An exposed β-strand poses two chemical problems for a binder: its backbone needs hydrogen-bond partners, and the mixture of nonpolar and charged side chains around it needs a complementary surface. The DUF1643 domain-containing protein from Flavobacteriales presents such a site, here to a minibinder of 63 residues.

Target sequence: MVNIEYIEIKNFQNIVLKFAEFSKDKKHRYYLSRKWSEKEQVLYILLNPSKANHINNDPTINRLITISKNLGYGGFNVVNLYTLITPIRNKLYEKKRKISAKNKKLIAELVAGHKTIIYGWGATENEPKWLNNIVKSPLCFNINKNGTPKHPLYLKKESTLKKFREPKKN

Starting binder sequence: SQKEFNFHIYRGVVKAIKEFNASGSKDLAVLRDLVKAELPGFDVAVNPDPKDPDVTEVKVRKK

Co-folded model of the target and the binder:
Amino acid sequence: MVNIEYIEIKNFQNIVLKFAEFSKDKKHRYYLSRKWSEKEQVLYILLNPSKANHINNDPTINRLITISKNLGYGGFNVVNLYTLITPIRNKLYEKKRKISAKNKKLIAELVAGHKTIIYGWGATENEPKWLNNIVKSPLCFNINKNGTPKHPLYLKKESTLKKFREPKKN
Amino acid sequence: SQKEFNFHIYRGVVKAIKEFNASGSKDLAVLRDLVKAELPGFDVAVNPDPKDPDVTEVKVRKK
Repeated sequence: MVNIEYIEIKNFQNIVLKFAEFSKDKKHRYYLSRKWSEKEQVLYILLNPSKANHINNDPTINRLITISKNLGYGGFNVVNLYTLITPIRNKLYEKKRKISAKNKKLIAELVAGHKTIIYGWGATENEPKWLNNIVKSPLCFNINKNGTPKHPLYLKKESTLKKFREPKKN
Repeated sequence: SQKEFNFHIYRGVVKAIKEFNASGSKDLAVLRDLVKAELPGFDVAVNPDPKDPDVTEVKVRKK
């Protein structure tokens, strides 16, 4: 679909690039971007999108901005295991859900283009095999007791990165 | 790649804002034209944010 990039300029000094890609029917968000400097951009892999779009943030995106700035990054891209937009997490289980081929292709392209890949999809999913096959050195902020990567809403502002698993060998 | 286009867009808009500020103009059409000059092949719209007078919105779309 059409790529719309939005740049918010506060007092002509604070510049933030804001971008999001949606399906034609607007029910799916494929990825979202926030960029505030030319420092390293990181890739977050989460569960599913909620209300954030090219203009407005949601609580998850606001938390990621704060944490990413504190770590010294200049921006991020967010992709999701599932693309259906819902603020209500339980709606995902109401339907049989599949990870679309388009979404897997996009994630693979973005993984190849980022030095730092960070998992944060929460407690309900193990790392899919298809994702394991393409991400060599995934990071996270914390690991839940069941081995899943902790979701950003449950992180402190001063969170630091650690390995999600040992890096794969070449 | 999408990552490379995002860097290109960011740098182009930053350069256009520096030129806009140096010009002394307050006409957002001047800013729009400066952004278009930095980003050939893109549609550009520049509007004030109706909710926050300190914010200007720049929309950029590849043709």

In the starting model, the binder's second strand pairs with the backbone of target Glu5, Ile7 and Ile9, while its first helix lies across target Ile15, Leu17 and Lys35. All structures are computed, and each effect comes from comparing predicted interfaces rather than from measurement. Each candidate carries substitutions in the binder and is built from the baseline, the best design up to that point.

Judged against the baseline, Ile9Trp confers diminished predicted binding. The original isoleucine, in the first helix, rests against target Glu5 and Leu17, whereas the tryptophan variant cannot be placed reliably on the target. The indole may be too large for this space.

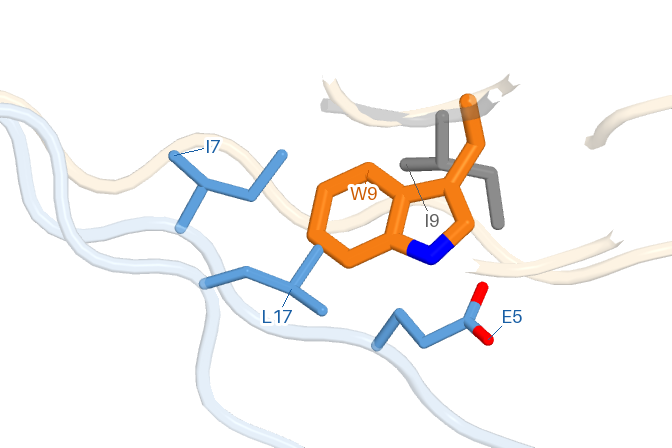
Ile9Trp is overlaid on the baseline pose near target Glu5, Ile7 and Leu17, with the old side chain gray, the new one orange and target residues blue. Only one of the repeated predictions is pictured each time, with dashes for its possible hydrogen bonds; some don't hold up in repeat predictions, and the text doesn't count them.

Once Thr56Ile is introduced, the binder is predicted to hold the target more loosely. This second-strand threonine shares a backbone hydrogen bond with target Ile9, and the candidate has no well-defined binding mode. Isoleucine offers the same backbone groups, so that contact does not explain the loss.

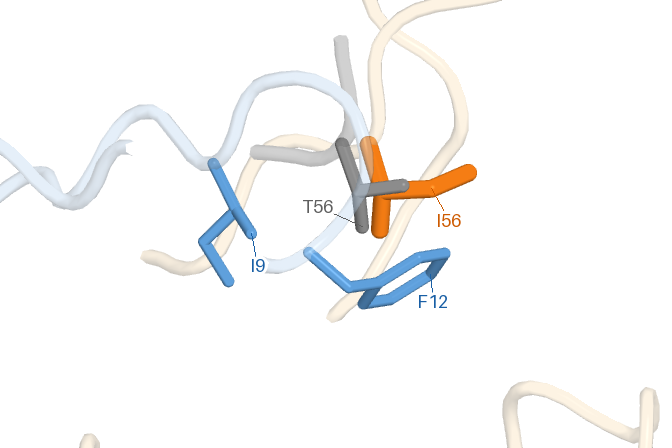
Thr56Ile is overlaid on the baseline pose beside target Ile9 and Phe12.

Modelled binding after Val60Thr deteriorates. The valine, farther along the same strand, pairs with the backbone of target Glu5, and the candidate's placement is uncertain. Because threonine is similar in shape but carries a hydroxyl, the result suggests a preference for a nonpolar side chain.

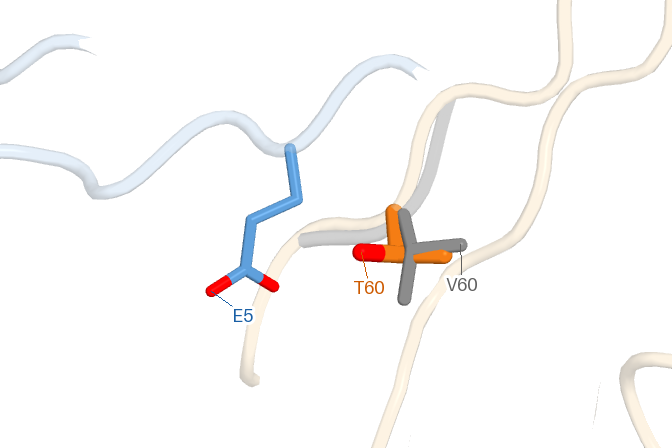
Val60Thr is superimposed on the baseline pose next to target Glu5.

Relative to the baseline, Leu31Gly weakens predicted binding. The leucine, in the second helix, only grazes target Phe12, yet without it no dependable complex emerges. Glycine may destabilize the helix or leave a cavity within the binder.

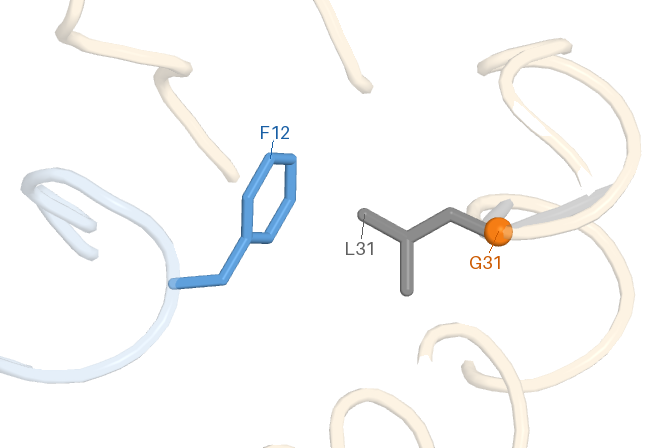
Leu31Gly is overlaid on the baseline pose near target Phe12.

With Tyr10Glu in place, the binder is expected to bind more loosely. The tyrosine reaches from the first helix to target Ile15, Leu17 and the stretch from Lys35 to Glu38, hydrogen bonding to the Trp36 backbone. The candidate lacks a credible pose, plausibly because glutamate cannot replace the ring's packing and brings negative charge near target Glu38.

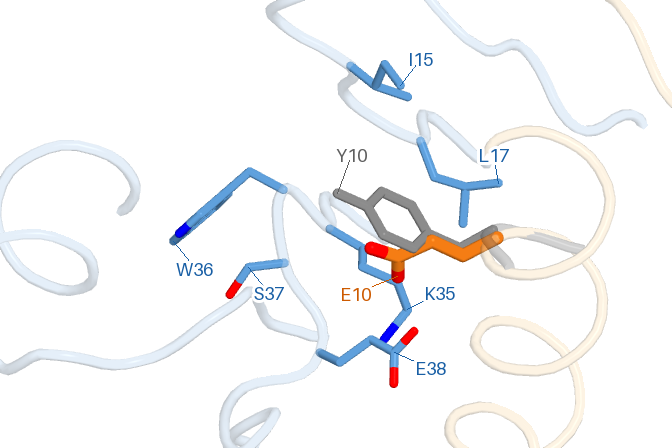
Tyr10Glu is overlaid on the baseline pose among target Ile15, Leu17 and Lys35 through Glu38.

Computed binding after Arg11Leu, Asp54Glu and Val55Ser declines. In the baseline, helical Arg11 forms a salt bridge with target Glu38, loop residue Asp54 meets target Lys10 and Asn11, and strand residue Val55 lies against target Glu8. Leucine cannot keep the salt bridge, but the new geometry is unresolved and the three effects cannot be separated.

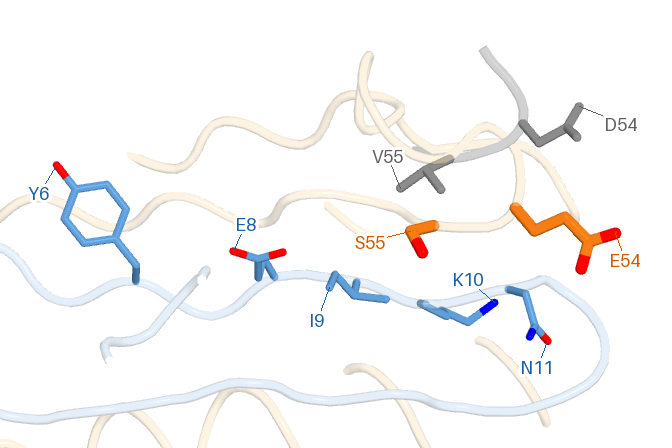
Val55Ser and Asp54Glu are shown with target Tyr6 and Glu8 through Asn11.

Judged against the baseline, Glu57Ile confers essentially no change in predicted binding and is not retained. The second-strand glutamate scarcely reaches target Ile7, whereas isoleucine lies against target Tyr6 and Glu8, and binder Val60 gains packing with target Glu5. The added contact brings no evident advantage.

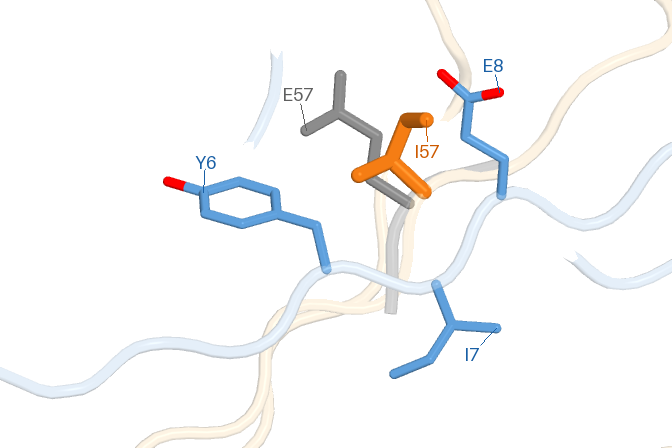
Glu57Ile is shown beside target Tyr6, Ile7 and Glu8.

Once Lys3Gln, Ile9Lys and Asp54Leu are introduced, predicted binding is looser. The original residues supply, respectively, a hydrogen bond to the target Gly113 backbone, packing against target Glu5 and Leu17, and loop contacts with target Lys10 and Asn11. The candidate cannot be positioned with confidence. A charge beside target Leu17 could be costly, although no substitution is tested alone.

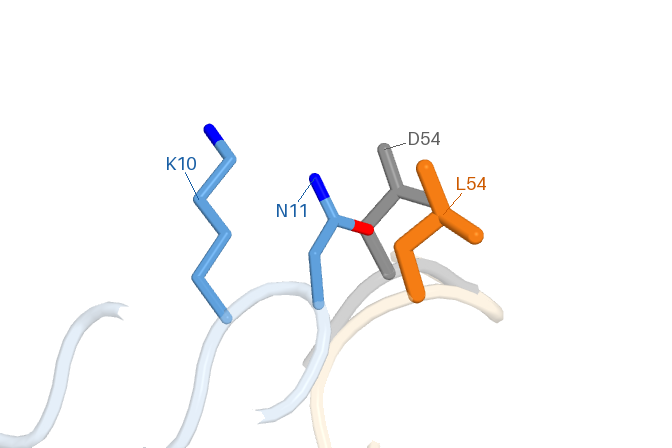
Asp54Leu is overlaid on the baseline pose beside target Lys10 and Asn11.

Predicted binding after Phe7Asp improves greatly, and this candidate becomes the baseline. The first-helix phenylalanine lies against two charged target residues, Lys35 and Glu38. Aspartate instead forms a salt bridge with that lysine, probably a better match for so polar a patch. Elsewhere, binder Tyr10 gains a hydrogen bond to the target Ser37 backbone and binder Asp52 a salt bridge with target Lys10, while binder Lys3 loses its bond to target Gly113.

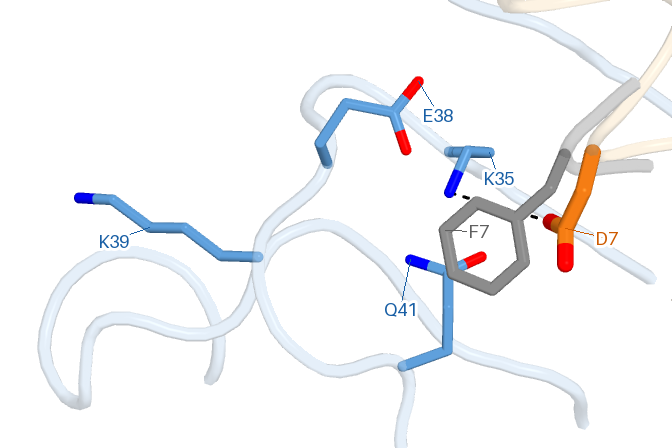
Phe7Asp is shown with target Lys35, Glu38, Lys39 and Gln41.

Against this baseline, Asp7Trp, Asn21Phe and Val55Phe together confer greatly diminished predicted binding. They replace the salt-bridge partner of target Lys35, a first-helix asparagine bonded to the target Phe12 backbone, and a valine touching target Glu8 and Lys10. No reliable arrangement is found, and both lost polar bonds and added bulk may contribute.

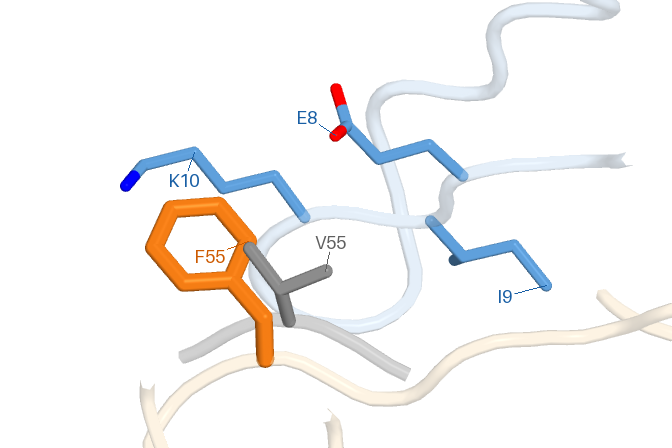
Val55Phe is superimposed on the baseline pose near target Glu8, Ile9 and Lys10.

With Tyr10Met, the binder is predicted to bind far more loosely. Methionine still touches target Ile15, Leu17, Lys35 and Trp36, but gives up contact with Ser37 and Glu38 and the hydrogen bonds to the target backbone. Binder Arg11 also loses its salt bridge with target Glu38. Nonpolar packing alone appears insufficient here.

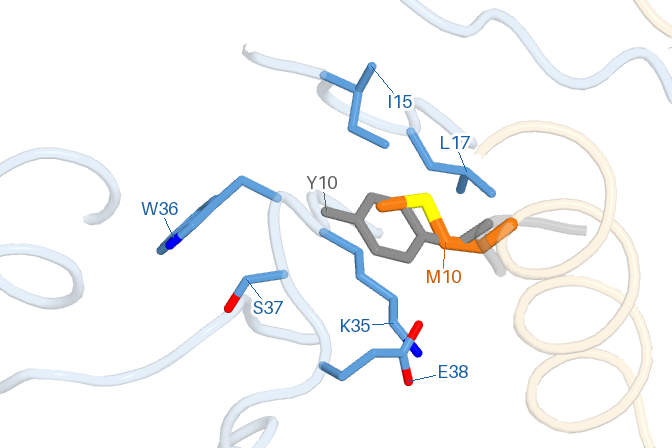
Tyr10Met is shown among target Ile15, Leu17 and Lys35 through Glu38.

Modelled binding after Asn6Tyr deteriorates sharply. The first-helix asparagine touches target Leu17, and tyrosine extends this contact to target Glu5, Phe19 and Tyr31. However, binder Gln2 loses its hydrogen bond to target Glu5 and its contact with Phe19, binder Lys3 leaves target His114, and binder Asp7 sits near the like charge of target Glu38. The ring seems to gain room by disturbing its neighbors.

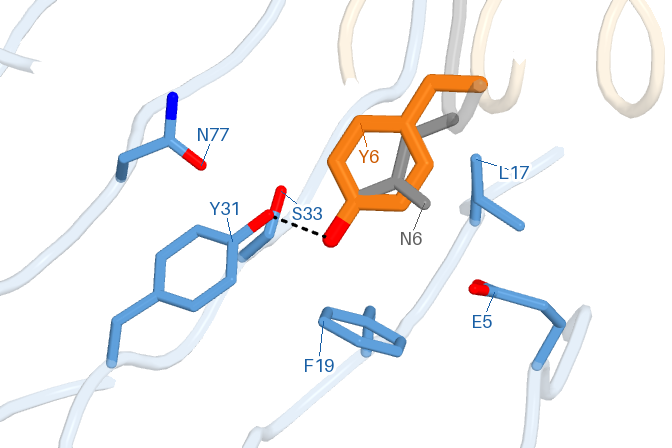
Asn6Tyr is shown with target Glu5, Leu17, Phe19, Tyr31, Ser33 and Asn77.

Compared with the baseline, Val13Ala leaves predicted binding about the same, and valine is kept. Either side chain reaches target Ile7 from the first helix, suggesting that valine's extra carbons contribute little.

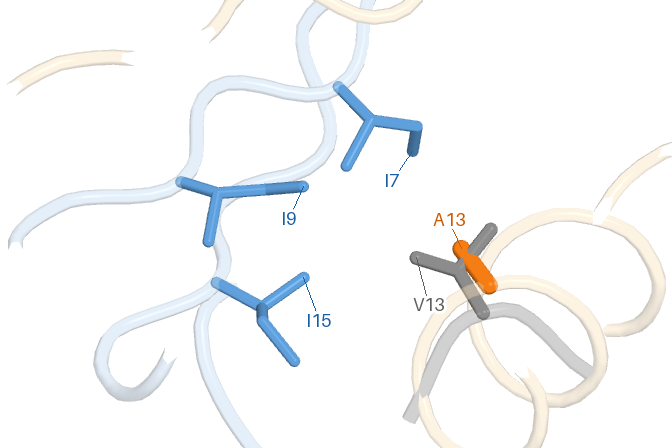
Val13Ala is shown near target Ile7, Ile9 and Ile15.

Once Tyr10Leu is introduced, the binder is expected to hold the target much more loosely. Leucine has neither the ring that spans the site between target Ile15 and Glu38 nor the hydroxyl for the target Trp36 and Ser37 backbone. Its own contacts are uncertain, but the result agrees with those for glutamate and methionine.

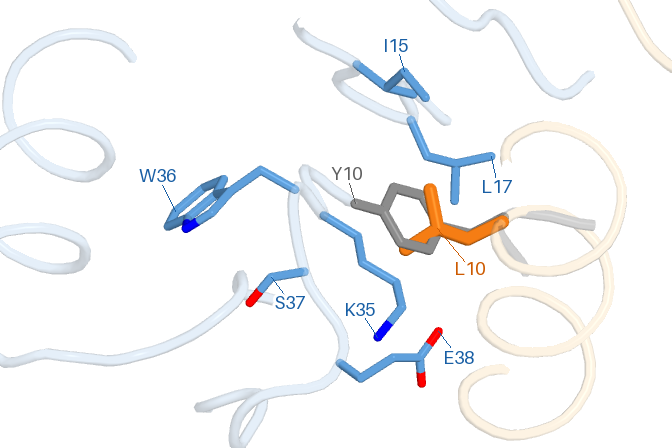
Tyr10Leu is shown with target Ile15, Leu17 and Lys35 through Glu38.

Computed binding after Val60Lys falls steeply. The baseline pairs this position with the backbone of target Glu5, whereas the candidate yields no trustworthy complex, despite offering that glutamate an opposite charge. As with threonine, a polar side chain appears to support the strand pairing poorly.

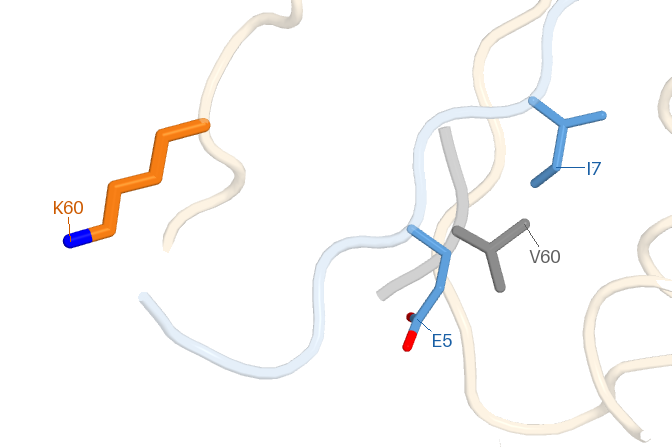
Val60Lys is overlaid on the baseline pose beside target Glu5 and Ile7.

Judged against the baseline, Tyr10Leu, Arg11Met and Val14Trp confer much weaker predicted binding. The first helix loses its tyrosine and the charge that pairs with target Glu38, and gains bulk where valine meets target Ile15. The resulting orientation is undetermined. Tyr10Leu alone causes a large loss, so little can be inferred about the other two.

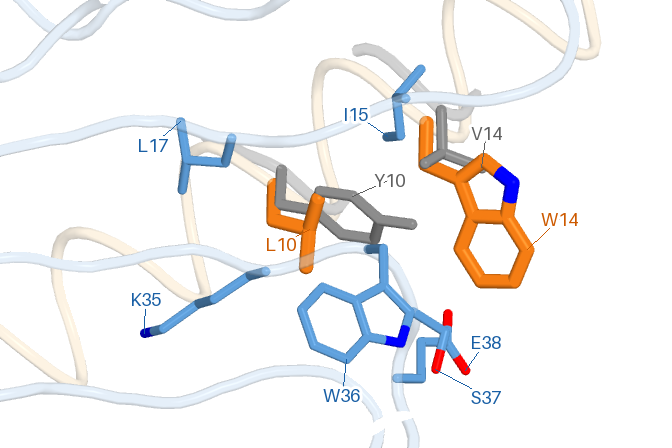
Tyr10Leu and Val14Trp are shown with target Ile15, Leu17 and Lys35 through Glu38.

With Phe5Ile in place, the binder is predicted to bind more tightly, and the substitution joins Phe7Asp in the baseline. Both old and new first-helix residues only brush target Glu5, so direct contact does not explain the gain. Binder Tyr10 adds a hydrogen bond to the target Ile15 backbone and binder Val58 settles against target Ile7, suggesting an indirect effect on the fit.

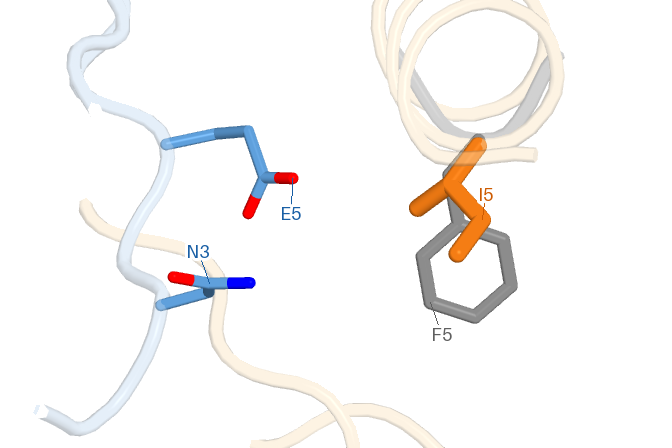
Phe5Ile is shown near target Asn3 and Glu5.

Predicted binding after Val14Phe, Ile17Ala and Leu31Met deteriorates severely. Phenylalanine keeps contact with target Ile15, and methionine leans on target Phe12, but alanine largely vacates the patch of target Ile9, Phe12 and Ile15 that isoleucine covers. The contacts gained with Phe5Ile also disappear. Poorer filling of this patch is a plausible cause, despite some new packing around it, but is not isolated.

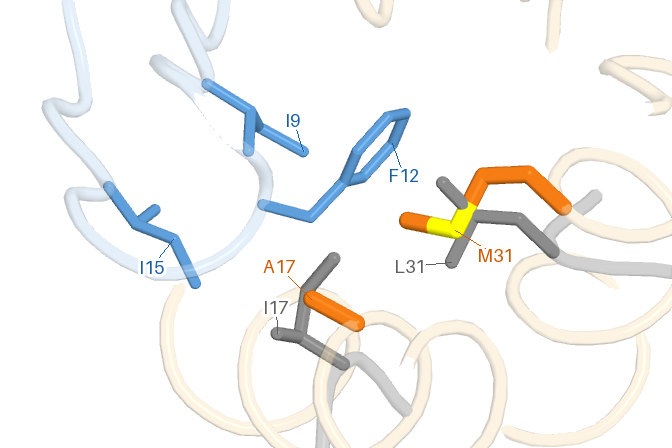
Ile17Ala and Leu31Met are shown with target Ile9, Phe12 and Ile15.

Relative to the baseline, Ile9Val, Glu57Ile and Lys59Ile confer improved predicted binding, and all three are retained. Valine preserves the contacts with target Glu5 and Leu17. On the binder's second strand, Ile57 meets target Tyr6 and Glu8, while Ile59 keeps the lysine's contact with target Tyr6 and adds Ile4. Binder Lys3 also reaches target Leu110. Broader nonpolar packing may help, but since Glu57Ile alone is neutral in an earlier background, the credit belongs to the combination.

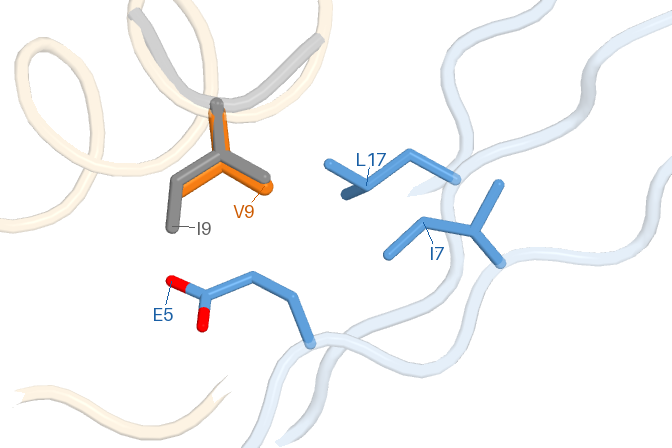
Ile9Val is shown with target Glu5, Ile7 and Leu17.

The best design overall carries Phe5Ile, Phe7Asp, Ile9Val, Glu57Ile and Lys59Ile. Its interface is modelled with confidence, and its predicted binding is far better than that of the start.

Final binder sequence: SQKEINDHVYRGVVKAIKEFNASGSKDLAVLRDLVKAELPGFDVAVNPDPKDPDVTIVIVRKK

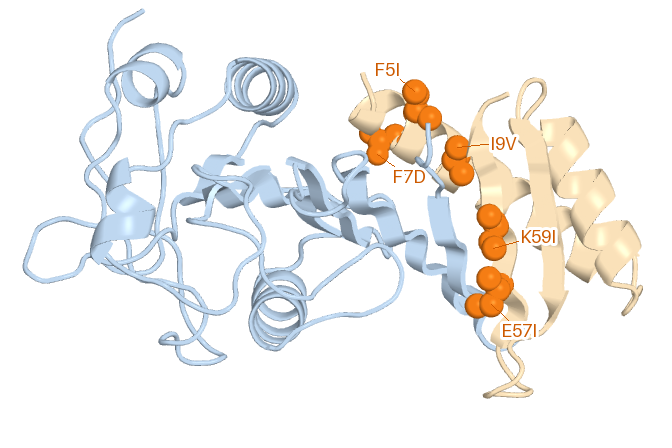
The final complex shows the target in pale blue and the binder in pale orange, with side chains that differ from the start as orange spheres.

For this target, the predictions favor a binder that combines a paired strand with a closely fitted helix. On the helix they favor tyrosine at position 10, whose ring packs while its hydroxyl can bond to the target backbone, and aspartate at position 7, opposite target Lys35. Isoleucine is preferred to phenylalanine at position 5, position 9 suits a modest aliphatic residue, and position 13 tolerates alanine. On the strand, binder Thr56, Val58 and Val60 pair with target Ile9, Ile7 and Glu5. Evidence from combined substitutions also supports isoleucine at binder position 17, over the patch around target Phe12, and at 57 and 59, beside target Tyr6. The predictions disfavor replacing binder Tyr10, and placing large aromatic residues at positions 6 or 9, polar residues at 60, isoleucine at 56 or glycine at 31.